# Nanobody mutations at the surface of LolB

The target is the outer-membrane lipoprotein LolB from Chromohalobacter salexigens.

Target sequence: CASQAPSPDQSRDRGDWEAQIERLQTLDAWSLAGKVGLRTNEGSESANIDWQQRPDTYRILISGPFGAGRTLLTGRPGAVTLTNGEGRFEAETPEALMEQQLGWSLPISALDYWVRGLPAPEGGERIEHDEQGFPQQLRQFGWTIEYRDWTRADTLWMPRRLVMTYGELRATLVANQWQLLSDT

Starting nanobody, numbered sequentially along the chain: QVQLQESGGGLVQPGGSLRLSCAASGFTISTSIMSWVRQAPGEGREWVSDIGSSGRYIYYADSVKGRFTIARDNVKNTLYLLMDSLKSDDTAVYYCARIAPRLLGPRKYAYWGQGTQVTVSS

All structures and effects on binding described here are computed predictions, not laboratory measurements.

## CDR3 and the flanking loops

Mutant 1. What happens when the starting binder, our first incumbent, takes L to I at position 104 and R to K at position 107?

Prediction: The mutant comes out behind. In CDR3, I104 keeps target I62 and S63 but exchanges A47 and G64 for G69, while K107 hydrogen-bonds to the target backbone at Q100 instead of E99. Either mutation could be responsible.

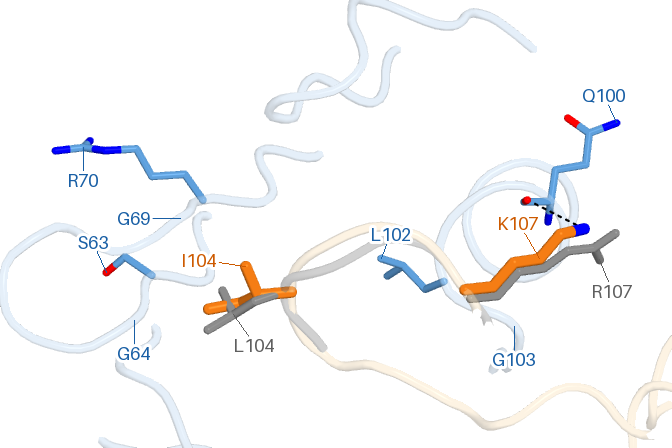
L to I at position 104 and R to K at position 107, with old side chains gray, new ones orange, and target residues including S63, G69 and Q100 blue. The close-ups each come from a single predicted structure, whose polar contacts are dashed; only those that persist from model to model count as bonds in the text.

Mutant 2. How do T to Y at position 28, T to I at position 31 and Y to N at position 57 fare?

Prediction: They are expected to hurt. In CDR2, Y57 lies against the target's helical E95, A96 and E99, whereas N57 reaches only E99, with a hydrogen bond. Lost helix coverage may be the cost, although binder I31 also trades target Y166 for E168. Binder position 28 makes no lasting contact either way.

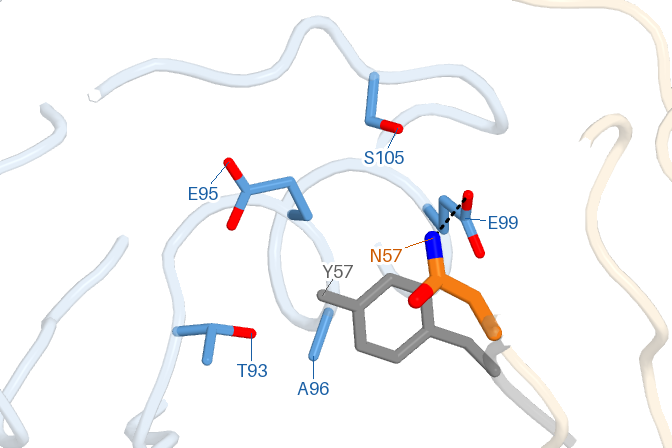
Y to N at position 57, beside target E95, A96 and E99.

Mutant 3. What follows from I to N at position 33, R to H at position 107 and A to Y at position 110?

Prediction: The combination is predicted to be damaging. Binder N33 replaces packing against target E99 and G103 with hydrogen bonds, Y110 adds one to target T40, and H107 loses the bond to target E99's backbone. New hydrogen bonds need not pay, perhaps because polar groups must shed water to form them.

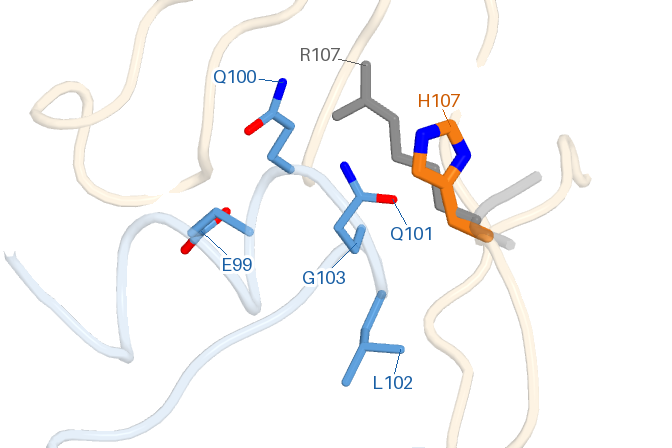
R to H at position 107, with target E99 through G103.

Mutant 4. What about I to V at position 33, A to G at position 100 and R to K at position 107?

Prediction: These are tolerated without gain, so the start remains the incumbent. Binder V33 keeps target G103 but lets go of E99, G100 only grazes target E42, and K107 again bonds to target Q100's backbone. Since lysine is acceptable here, suspicion in mutant 1 leans toward binder I104.

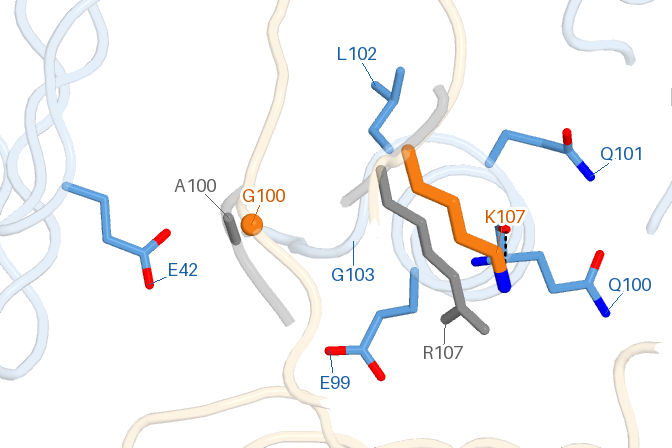
R to K at position 107 and A to G at position 100, with target E42, Q100 and L102.

## CDR3 between target E45 and L102

Mutant 5. How does the binder respond to T to K at position 31, R to H at position 102 and G to N at position 105?

Prediction: It falls far behind. Binder H102 bonds to the backbone of target Q101 and L102 but lacks arginine's salt bridge to E45. Binder K31 leaves target Y166 and G167, N105 merely brushes target E45, and the whole pose shifts. Replacing a flexible glycine may strain the loop, but no mutation is isolated.

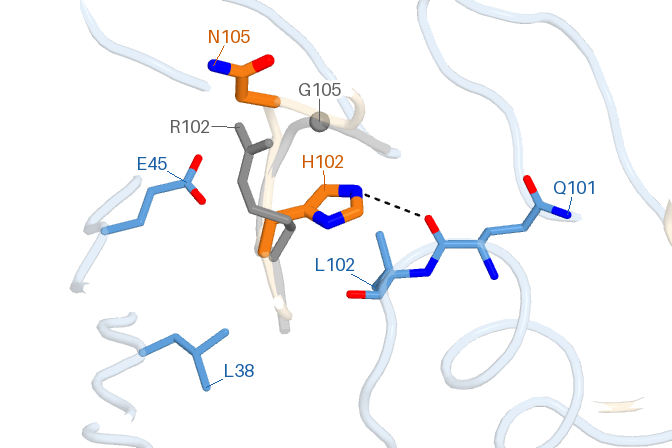
R to H at position 102 and G to N at position 105, near target E45, Q101 and L102.

Mutant 6. What comes of F to K at position 27, I to H at position 33 and R to I at position 102?

Prediction: The mutant draws level, and the incumbent stays. Binder I102 loses the bridge to target E45 but retains backbone hydrogen bonds with L102 and W104. That bridge therefore seems dispensable, though two gains may compensate: binder K27 pairs with target E168, and H33 hydrogen-bonds to target E99.

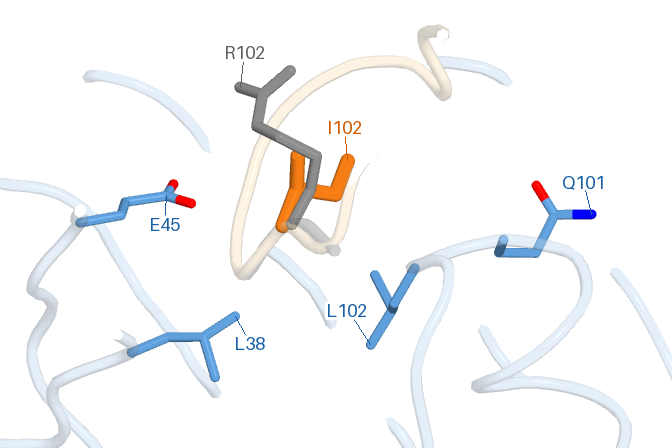
R to I at position 102, near target L38, E45 and L102.

## Around the target's E99 helix

Mutant 7. What is the effect of T to S at position 28, I to V at position 33 and S to R at position 54?

Prediction: They are expected to help slightly, and all three pass into the new incumbent. Binder V33 preserves packing against target E99 and G103 with less bulk, R54 just reaches target F141 and Y166, and S28 has no stable partner. These small changes do not clearly explain the gain.

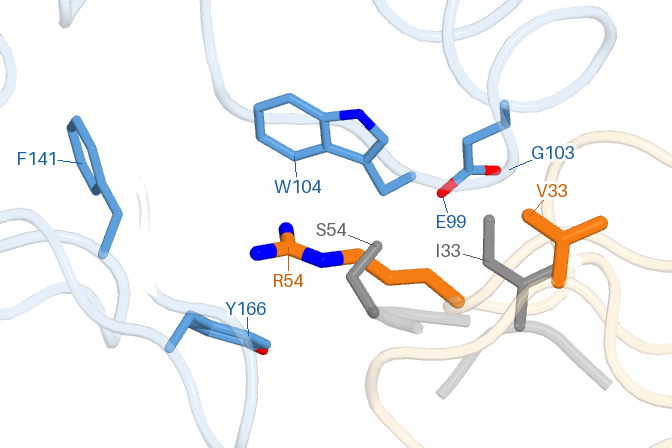
I to V at position 33 and S to R at position 54, with target E99, G103, F141 and Y166.

Mutant 8. Where do F to Y at position 27 and Y to N at position 57 leave this incumbent's sequence?

Prediction: The mutant comes out behind. Binder Y27 gains contact with target E168. Binder N57 keeps target A96 and bonds to E99, but gives up tyrosine's hydrogen bond to T93 and packing against E95. A second setback with asparagine suggests that it is too short here, though neither mutant tests it alone.

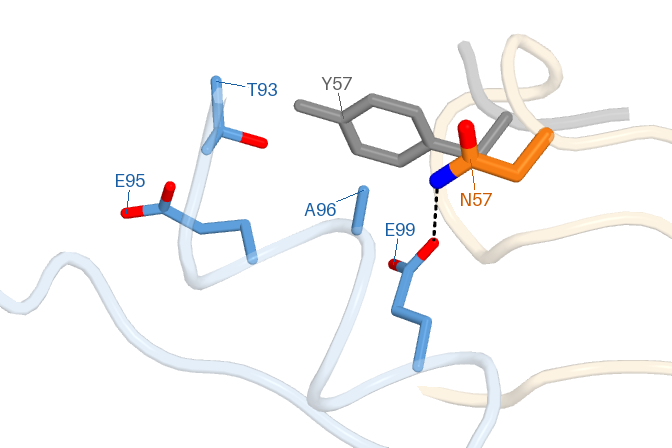
Y to N at position 57, with target T93, E95, A96 and E99.

Mutant 9. What if the binder takes V to T at position 33 and G to K at position 52?

Prediction: The pair is predicted to be severely damaging. Binder K52 forms a salt bridge with target E99, but T33 loses valine's contacts with target E99 and G103, and binder D50 now sits near the like-charged E99. Lost packing and repulsion plausibly outweigh the new bridge.

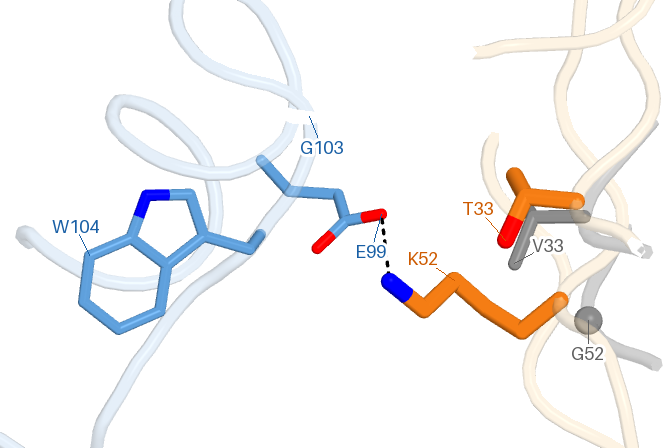
G to K at position 52 and V to T at position 33, with the old binder overlaid on the new pose, near target E99, G103 and W104.

Mutant 10. How do Y to R at position 57, R to Y at position 98 and Y to K at position 111 compare with the incumbent?

Prediction: They are tolerated but not carried forward. Binder R57 lies along target E95, A96 and E99 and pairs with the last, suggesting that a long side chain can stand in for the ring. Binder Y98 forfeits salt bridges to target E42 and E168 while bonding to N41, and binder K111 supplies a replacement bridge to E42.

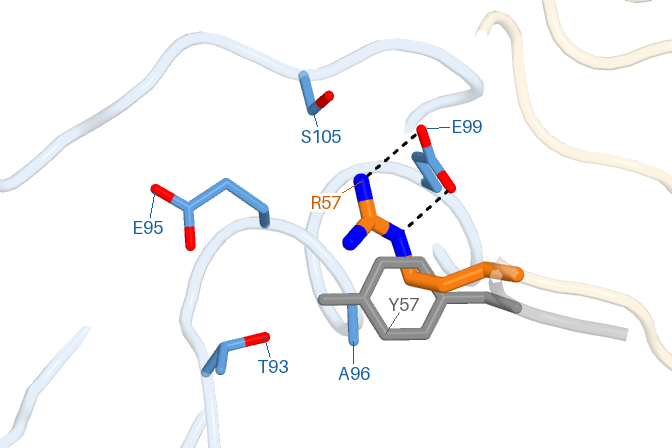
Y to R at position 57, beside target E95, A96 and E99.

## CDR1 and CDR2 near target Y166

Mutant 11. What results from S to T at position 28, S to A at position 53 and R to S at position 54?

Prediction: Little changes, and the incumbent holds. Binder A53 loses the side-chain hydrogen bond to target E99 but keeps the backbone one. Binder S54 drops its faint contacts, while the T28 backbone bonds to target E168. The hydroxyl at position 53 appears inessential.

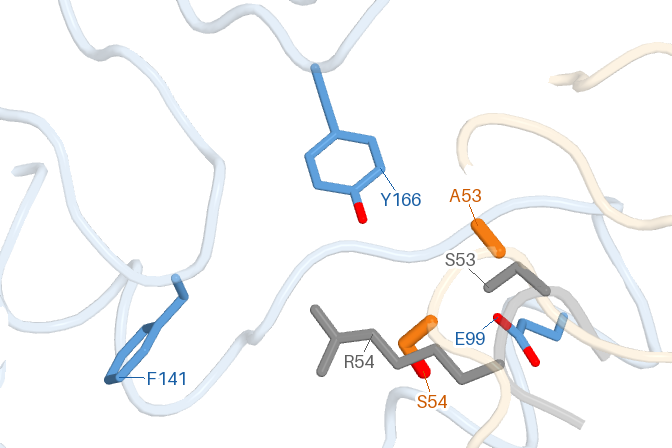
S to A at position 53 and R to S at position 54, with target E99, F141 and Y166.

Mutant 12. What do S to R at position 30 and T to S at position 31 do?

Prediction: This mutant comes out ahead and becomes the incumbent. Binder position 30, previously unengaged, now rests its arginine against target Y166, which S31 still touches. Arginine's flat, charged end suits aromatic rings and may contribute, as may new hydrogen bonds from binder S28 and Y59 to target E168 and Q100, respectively.

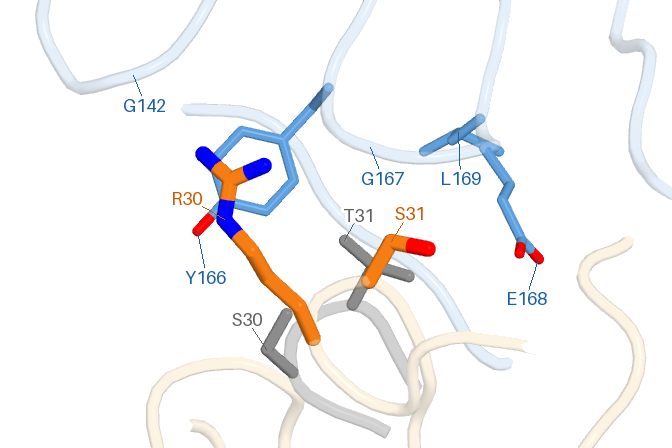
S to R at position 30 and T to S at position 31, near target Y166, G167 and E168.

Mutant 13. How does the design fare with S to M at position 53, I to V at position 99 and K to S at position 108?

Prediction: The set is predicted to be advantageous and is carried forward. Binder M53 keeps its backbone bond to target E99 and adds packing against W104, S105 and Y166. Binder V99 settles against target G103, which isoleucine only skims, and position 108 stays out of contact. A flexible, nonpolar methionine between aromatic residues is an appealing explanation, but the credit cannot be separated.

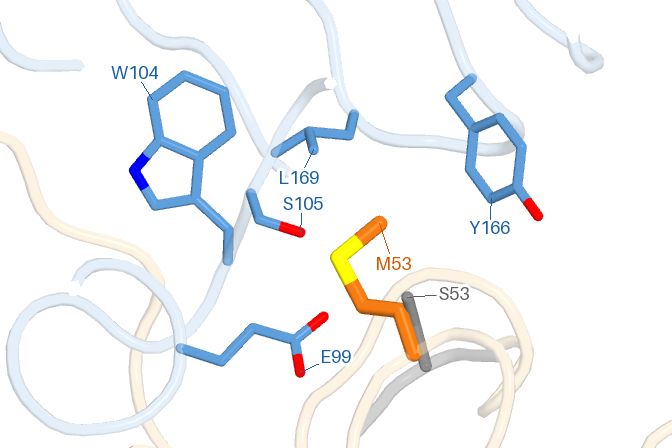
S to M at position 53, with target W104, S105 and Y166.

Mutant 14. What happens with S to H at position 31 and V to F at position 33?

Prediction: They are expected to hurt badly. Binder H31, like serine, only brushes the target, and F33 meets the same target E99 and G103 as valine. Elsewhere, binder S28, M53 and R54 lose hydrogen bonds to target E168, E99 and F141, respectively. The larger rings may push neighboring loop residues out of place.

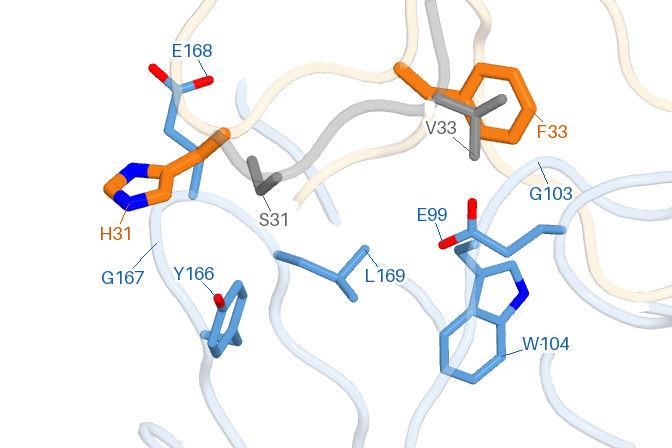
V to F at position 33 and S to H at position 31, near target E99, G103 and Y166.

## The whole interface

The best design is mutant 13, which also inherits the mutations of mutants 7 and 12. It comes out far ahead of the start in the prediction, with a confidently modelled interface.

Final sequence: QVQLQESGGGLVQPGGSLRLSCAASGFSIRSSVMSWVRQAPGEGREWVSDIGMRGRYIYYADSVKGRFTIARDNVKNTLYLLMDSLKSDDTAVYYCARVAPRLLGPRSYAYWGQGTQVTVSS

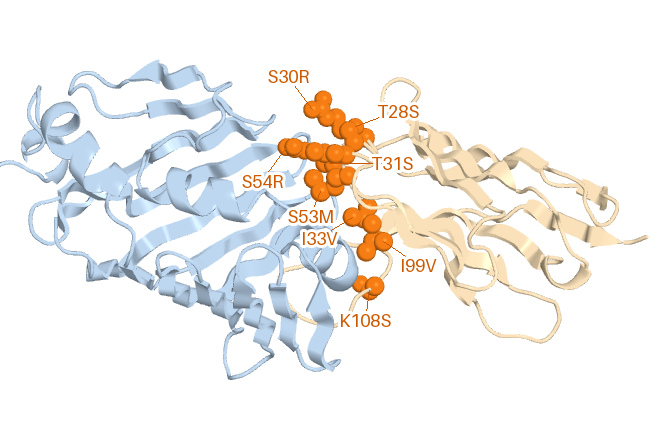
The final complex, with the target pale blue, the binder pale orange and side chains that differ from the start as orange spheres.

The predictions favor a nonpolar CDR3 core: binder P101 against target T40, W104 and L169, L103 against the target strand V36 to L38, and L104 against target I62, S63 and R70. Binder P101 and L103 are never varied, so their importance is inferred from contacts. Binder R98 and R102 pair with target E42 and E45, though each can be replaced in some combinations.

Around that core, the favored binder has a small residue at position 31, valine at 33, methionine at 53 against the target's aromatic patch, and tyrosine or arginine at 57 to cover the helix. Arginines at 30 and 54 also accompany gains.

With the caution that every mutation is tested in company, the predictions disfavor bulk at binder position 31, small polar residues or phenylalanine at 33, asparagine at 57, and exchanging glycine for lysine at 52 or asparagine at 105. On this surface, they rarely reward a new hydrogen bond or salt bridge that costs existing packing.